Biochemist: The target is a DUF4176 domain-containing protein from Streptococcus, possibly just one domain of it: MSKKWLPLGTTVTLKNGNQPIMIVGRYQQNKEGQVFDYSGVLNPQGFEDAHSMYLFNESKIDHILFESEFTEYENEYIKQLDAFISMSDNHLK

The starting design is a 90-residue minibinder: SNAEEAESLAQARFYLKLFVIWLGMVIQEGKKLNKKERKELIKEAREKAKMMRKFVREEIKEPKIAKKLVEKMKELFKEMVEEVEEMDKQ

Predicted structure:
């Protein structure tokens, strides 16, 4: 089964989190080399600088407060992302 | 066209970012391995990198942009291999 990504602009709450987070990116890496499903910014503050970005996996999502919609451009981007990821994942296992 | 060139450049930046992320993951895996295992890791990574270069050549419409990306991917892969091989000196 292919990975099901949430649309950018989707706003969620995280388990044990207080403020909502708006998803602004996918497949992001921290300094330690760990890869996360999403990057997001706090609602309502939005993006301010690198310190306003939070990385989290789908498993940390508690509730979806607003689910955005995909554009045709985003669907194509996701296709390309998934195709590339499939080549890399088999290597590390 | 100018629009196709702009799209191809955006694709190239995107695939390069993903490739760099993957190289970082290979480096982190290498840190957990012994010398023999690191050689096998590099061998497997080389085959995957070849597949990735073929993929981007087919996906990017502007041939000059695809070629530049492939050349950069080869350069970065070589640097990753050197970094992993340096681990054998510790």
């Amino acid at each position: 089964m292919s990975k099901k990504w949430l649309p950018l602009g989707t706003t969620v709450t995280l388990k044990n989190g207080n403020q909502p987070i708006m998803i602004v990116g996918r497949y992001q890496q921290n300094k330690e080399g760990q890869v996360f499903d999403y990057s997001g910014v706090l609602n309502p503050q939005g993006f301010e600088d690198a310190h306003s970005m939070y990385l989290f996996n789908e498993s940390k999502i508690d509730h979806i407060l607003f689910e955005s919609e995909f554009t045709e451009y985003e669907n194509e981007y996701i296709k390309q992302l998934d195709a590339f990821i499939s080549m890399s994942d088999n290597h590390l296992k | 066209s100018n629009a196709e060139e702009a799209e191809s450049l955006a694709q190239a930046r995107f695939y390069l970012k993903l490739f760099v992320i993957w190289l970082g993951m290979v480096i982190q895996e290498g840190k957990k391995l012994n010398k023999k295992e690191r050689k096998e890791l590099i061998k497997e990574a080389r085959e995957k990198a070849k597949m990735m270069r073929k993929f981007v050549r087919e996906e990017i419409k502007e041939p000059k942009i695809a070629k530049k990306l492939v050349e950069k991917m080869k350069e970065l892969f070589k640097e990753m291999v050197e970094e992993v091989e340096e681990m054998d000196k510790q």

Where do the two meet?

Structural biologist: The site centres on a helical stretch of the target carrying Y77, Q80, L81, A83, F84, M87 and S88, flanked by Y27, Q29, V35, H91 and L92. The binder's first helix presents F14, Y15, L18, F19, I21, W22, M25 and V26, and its second adds L41, K48, M52 and F55. All the structures and binding effects here are computed, and it would take experiments to confirm them.

Biochemist: What does L18H do to the binder?

Structural biologist: L18, on the first helix, lies against target Y27, L81 and F84. With histidine, predicted affinity falls sharply, so the starting design remains the current lead. The mutant has no reliable bound pose. A polar ring is probably a poor match for these aromatic and aliphatic neighbours.

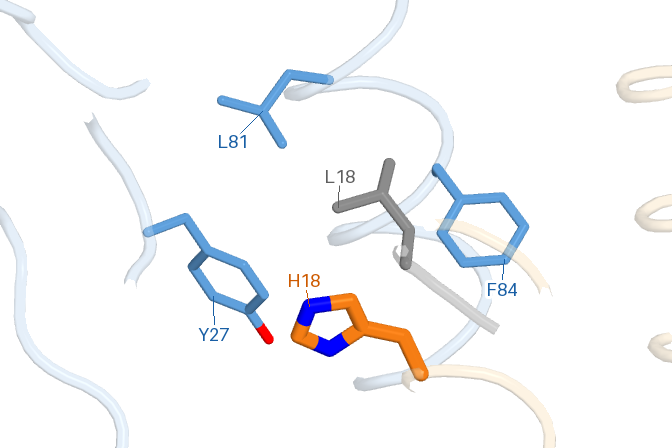
L18H beside target Y27, L81 and F84, with the old side chain gray, the new one orange and target residues blue. Dashes in these pictures mark polar contacts in a single prediction; the description keeps to bonds found in a majority of the models.

Biochemist: And W22Q, a turn further along?

Structural biologist: The tryptophan rests on target S88 and H91. Glutamine is expected to hurt, and the current lead stands. Its contacts are uncertain because the complex cannot be placed with confidence, but it lacks the broad, flat ring that presumably covers this patch.

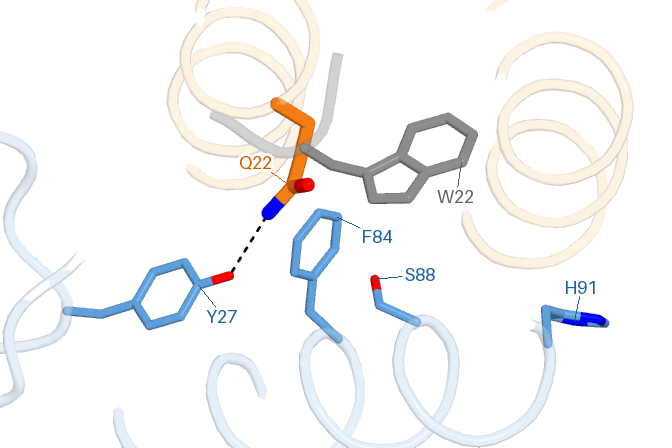
W22Q with target Y27, F84, S88 and H91.

Biochemist: How about F14L?

Structural biologist: F14, also on the first helix, meets target Y77, Q80 and L81. Predicted affinity rises, and this mutant becomes the current lead. Leucine keeps the same partners. Elsewhere, binder W22 gains contact with target L92, while binder Y15 loses its hydrogen bond to target Q80. Those changes do not clearly explain the gain, though a smaller hydrophobic side chain may sit more comfortably here.

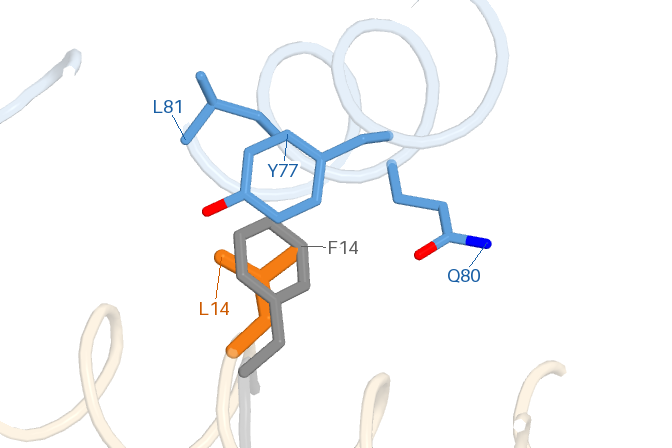
F14L with target Y77, Q80 and L81.

Biochemist: With L14 carried forward, what happens with M25A?

Structural biologist: M25 reaches from the first helix to target V35. Predicted affinity is about the same, so methionine stays. Alanine only grazes target L92, and binder Y15 picks up contact with target Q80. The V35 contact apparently contributes little, or its loss is offset.

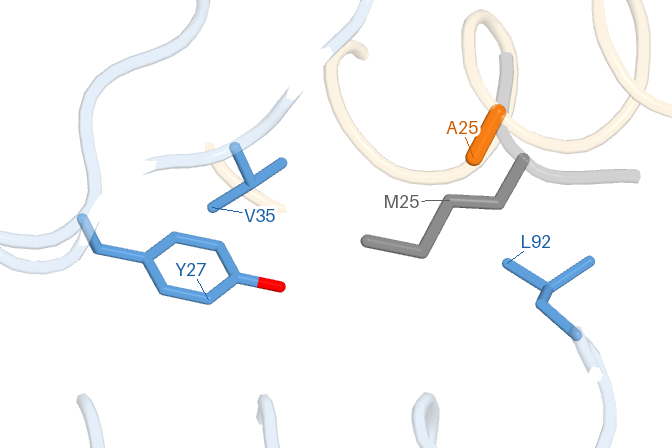
M25A with target Y27, V35 and L92.

Biochemist: What about L18D?

Structural biologist: This replaces the leucine nestled among target Y27, L81 and F84. It is expected to hurt badly and is not kept. No dependable pose emerges. Burying a carboxylate here would strip away its water without supplying a positive partner, which is likely to be costly.

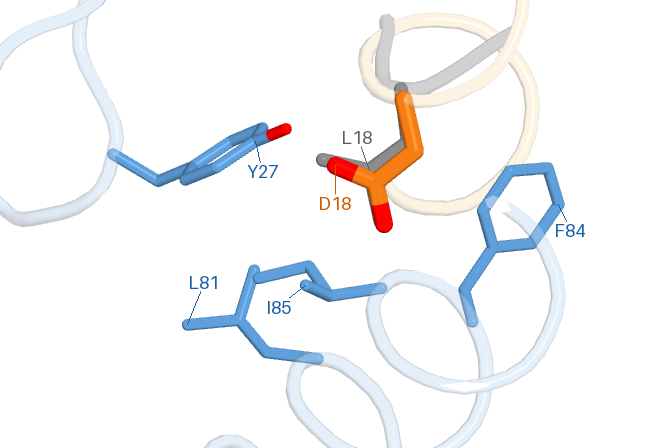
L18D laid onto the earlier design's pose, with target Y27, L81, F84 and I85.

Biochemist: How does L33S compare?

Structural biologist: L33 sits in a binder loop and has no consistent contact with the target. Predicted affinity hardly moves, and the current lead is unchanged. Serine finds no lasting partner either, which may be why the switch from hydrophobic to polar matters so little.

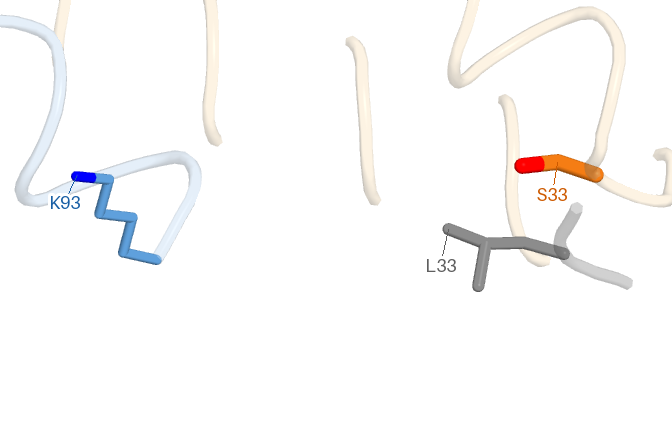
L33S with target K93.

Biochemist: What does L14A do?

Structural biologist: L14 sits against target Y77, Q80 and L81. Predicted affinity falls steeply, so leucine is retained. The mutant's placement is unreliable, but alanine's lone methyl group is probably too short to fill the space that leucine or phenylalanine occupies.

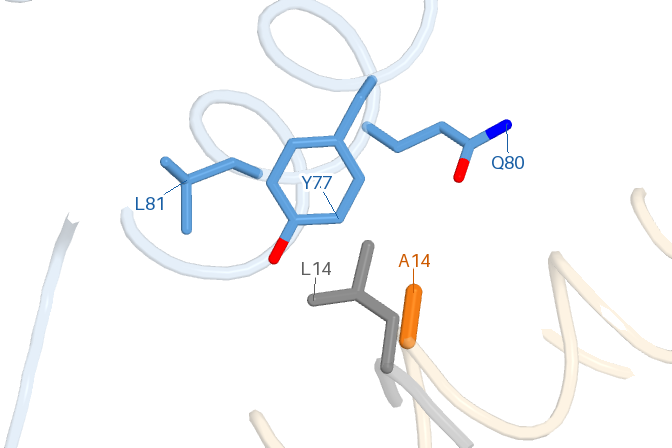
L14A with target Y77, Q80 and L81.

Biochemist: And W22N?

Structural biologist: In the current lead, W22 touches target S88 and L92. Asparagine brings a large fall in predicted affinity and is set aside. There is no trustworthy pose to inspect. As with glutamine, a polar amide seems unable to stand in for an aromatic surface.

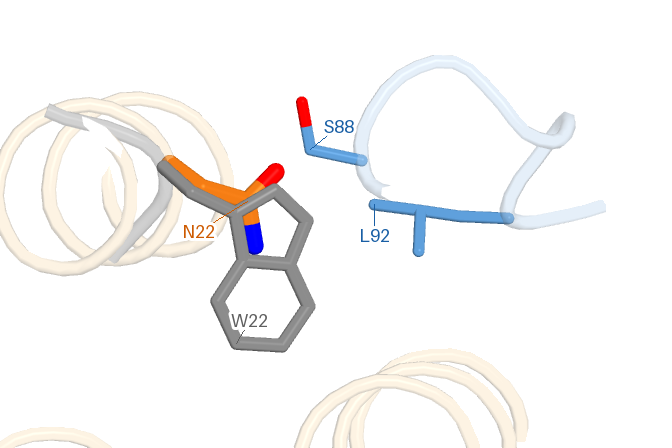
W22N laid onto the earlier design's pose, with target S88 and L92.

Biochemist: What happens next door, with I21E?

Structural biologist: I21, on the first helix, leans on target Y27 and Q29. Glutamate is expected to hurt greatly, and isoleucine stays. The new contacts cannot be assigned with confidence. Plausibly the tyrosine ring favors a nonpolar neighbour over a negative charge, although this substitution alone cannot separate charge from shape.

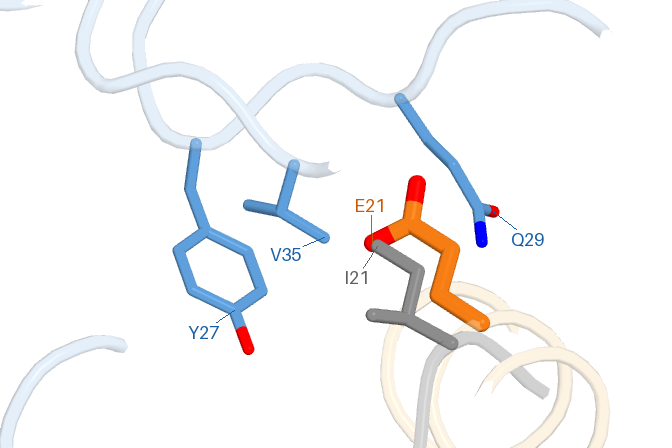
I21E with target Y27, Q29 and V35.

Biochemist: How does W22L fare?

Structural biologist: It replaces the indole lying on target S88 and L92. Predicted affinity falls a long way, leaving the current lead in place. No convincing pose is found. Since leucine is nonpolar, hydrophobicity alone appears insufficient here, and the flatness or reach of a ring may matter.

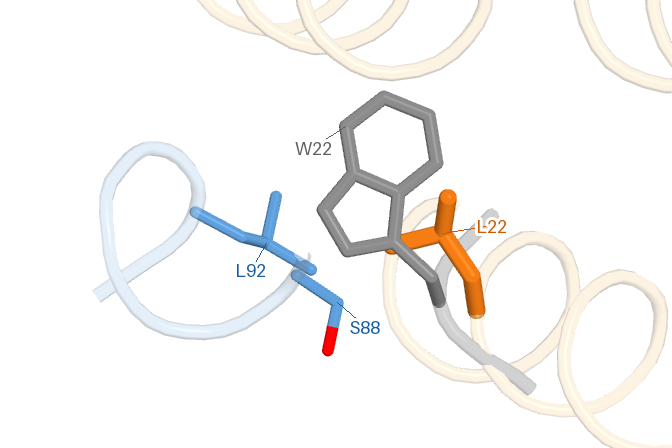
W22L with target S88 and L92.

Biochemist: And L14W?

Structural biologist: The leucine's partners are again target Y77, Q80 and L81. Tryptophan is expected to hurt severely and is dropped. Without a settled pose I can only infer that the indole crowds this space. Taken with alanine and phenylalanine, it suggests a narrow size preference centred near leucine.

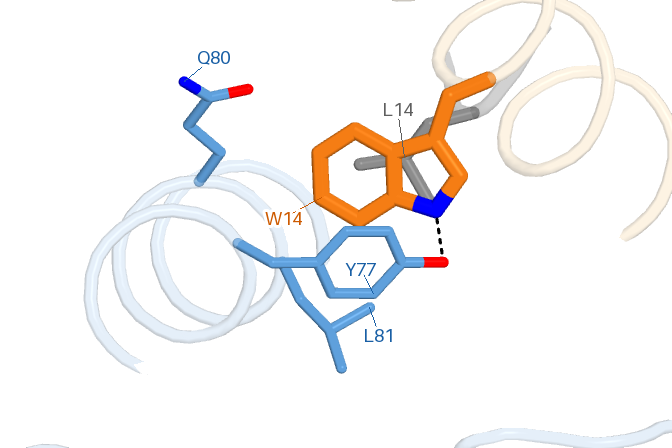
L14W with target Y77, Q80 and L81.

Biochemist: What about L33P?

Structural biologist: This loop leucine has no regular partner on the target. The mutant's predicted affinity is level with that of the current lead, which keeps L33. Proline makes no stable contact either, and the loop can apparently accommodate its restricted backbone.

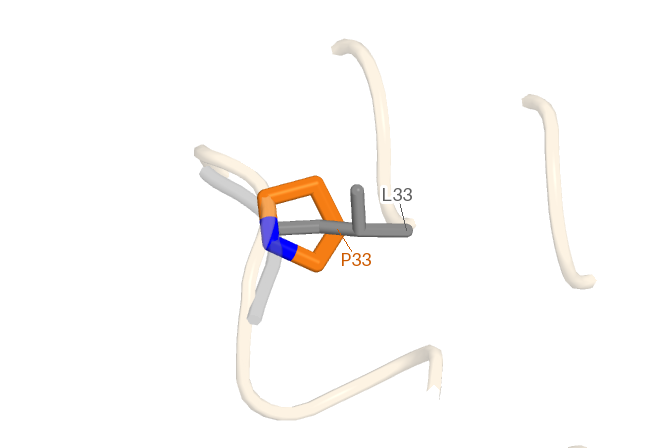
L33P with the old binder laid onto the new pose and no target residue close enough to draw.

Biochemist: On the second helix, what does E44M do?

Structural biologist: E44 just brushes target K93. Predicted affinity is essentially unchanged, so glutamate remains. Methionine has no persistent contact with the target. Glutamate near lysine might suggest a salt bridge, but removing the charge has so little effect that any attraction is probably minor.

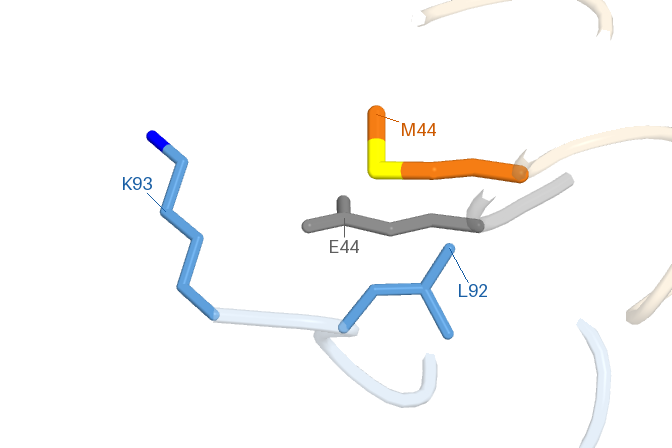
E44M with target L92 and K93.

Biochemist: How about L18F?

Structural biologist: L18 is in contact with target Y27, L81 and F84. Phenylalanine sends predicted affinity far down and is not adopted. Its pose is too uncertain to read. With histidine and aspartate also disfavored, the position seems to need leucine's compact, branched shape as well as its hydrophobicity.

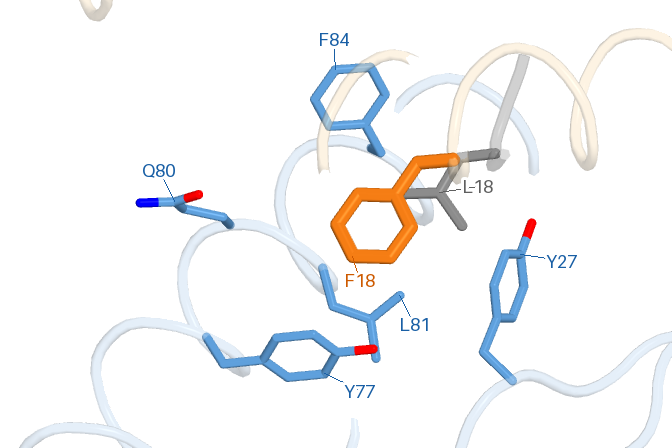
L18F with target Y27, Y77, Q80, L81 and F84.

Biochemist: What happens with F55L?

Structural biologist: F55, on the second helix, covers target A83, F84 and M87. Predicted affinity falls, and phenylalanine stays. Leucine still meets F84 and M87 but loses A83. Binder K48 also loses a hydrogen bond to the backbone of target M87, while binder Y15 gains contact with target Q80. The smaller side chain likely covers this hydrophobic patch less fully.

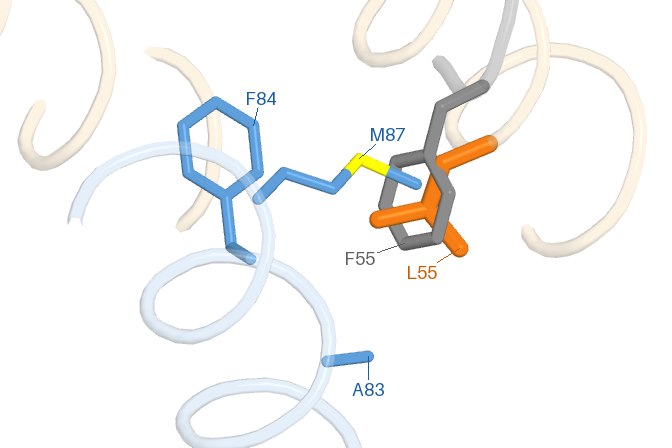
F55L with target A83, F84 and M87.

Biochemist: And E44L?

Structural biologist: The glutamate makes only glancing contact with target K93. The substitution is expected to be neutral and is not carried forward. Leucine likewise skims K93. As with methionine, extra hydrophobic surface at this edge seems to find little to bury itself against.

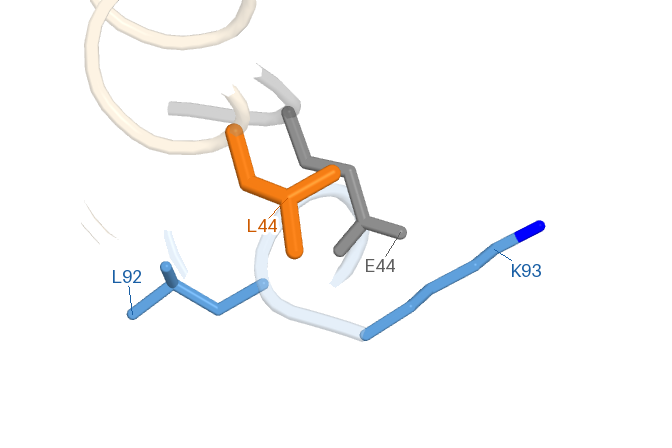
E44L with target L92 and K93.

Biochemist: What does W22F do?

Structural biologist: W22 lies across target S88 and L92. Phenylalanine is expected to help, so the current lead becomes F14L+W22F. F22 keeps S88 but not L92, and binder L18 now also reaches target I85. Binder K48 loses its hydrogen bond to the backbone of target M87. The smaller ring may preserve the aromatic face that glutamine, asparagine and leucine lack while letting the first helix settle closer.

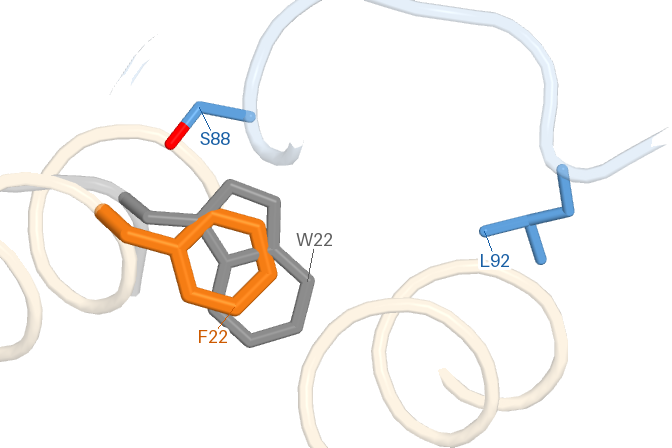
W22F with target S88 and L92.

Biochemist: How does F55L behave with F22 present?

Structural biologist: F55 still rests on target A83, F84 and M87. Predicted affinity again falls, so the current lead keeps F55. This time leucine retains all those partners, so the contacts alone do not explain the loss. A broad ring may simply bury more of the same surface.

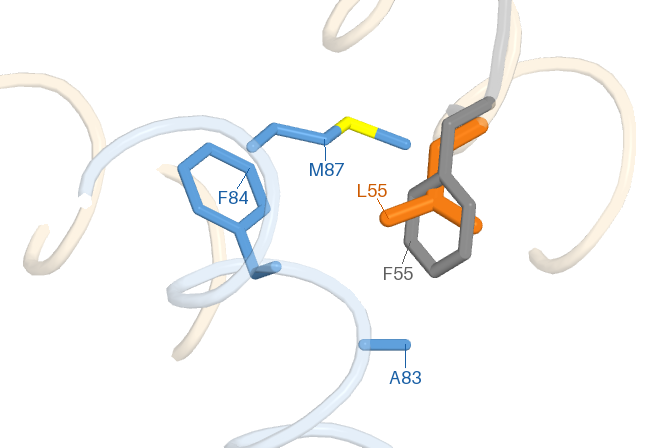
F55L in the F22 background, with target A83, F84 and M87.

Biochemist: What about K17R?

Structural biologist: K17, on the first helix, makes only faint contact with target Y27, Q28 and Y77. Predicted affinity rises sharply, and this mutant becomes the current lead. Arginine hydrogen-bonds to the backbone of target R26 and Y27, and also to Y77, while binder L14 makes renewed contact with target L81. Both side chains are positive, so the gain probably comes from geometry: the flat guanidinium group can donate hydrogen bonds across a wider span than lysine's amine.

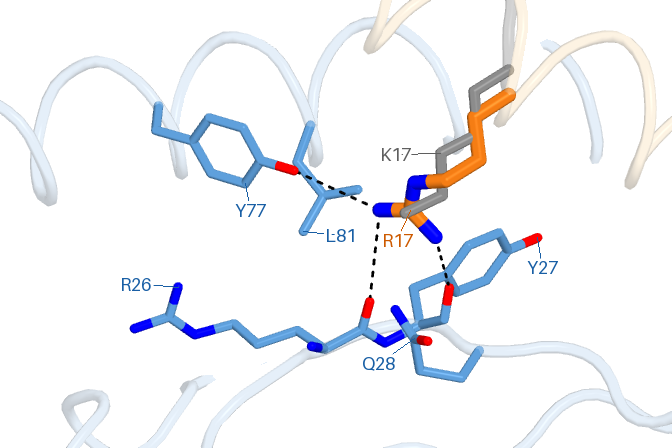
K17R with target R26, Y27, Q28, Y77 and L81.

Biochemist: Which design comes out best overall?

Structural biologist: F14L+K17R+W22F, which has a confidently modelled interface and predicted affinity far above the start. Its sequence is: SNAEEAESLAQARLYLRLFVIFLGMVIQEGKKLNKKERKELIKEAREKAKMMRKFVREEIKEPKIAKKLVEKMKELFKEMVEEVEEMDKQ

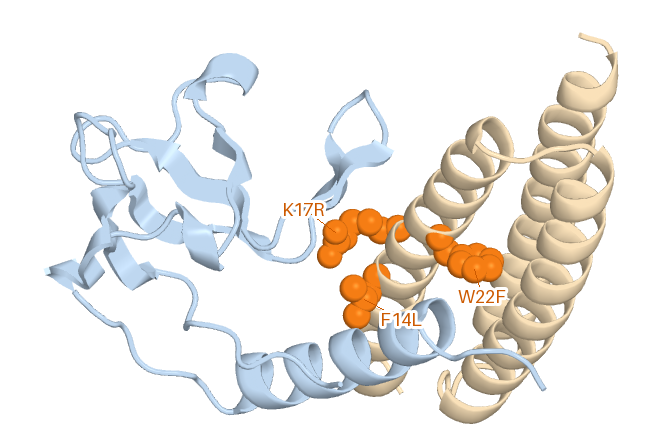
The whole final complex, with the target pale blue, the binder pale orange and the side chains changed by F14L+K17R+W22F as orange spheres.

Biochemist: So what does this target want from a binder?

Structural biologist: The predictions favor a closely fitted hydrophobic face with a polar anchor beside it. On the binder's first helix, that means leucine at 14 against target Y77, Q80 and L81, leucine at 18 against Y27, L81, F84 and I85, and isoleucine at 21 against Y27 and Q29. Position 22 prefers an aromatic ring over target S88, with phenylalanine ahead of tryptophan. Arginine at 17 supplies the anchor, linking the target's R26 and Y27 backbone with Y77.

On the second helix, phenylalanine at 55 is favored over leucine for covering target A83, F84 and M87. Binder Y15, F19 and M52 also surround target F84, and K48 hydrogen-bonds to the backbone of target S88 and N90, though no substitution tests their importance. The changes at binder positions 25, 33 and 44 make little predicted difference.

The predictions argue against negative charge at 18 or 21, histidine or phenylalanine at 18, amides or leucine at 22, and anything as small as alanine or as large as tryptophan at 14.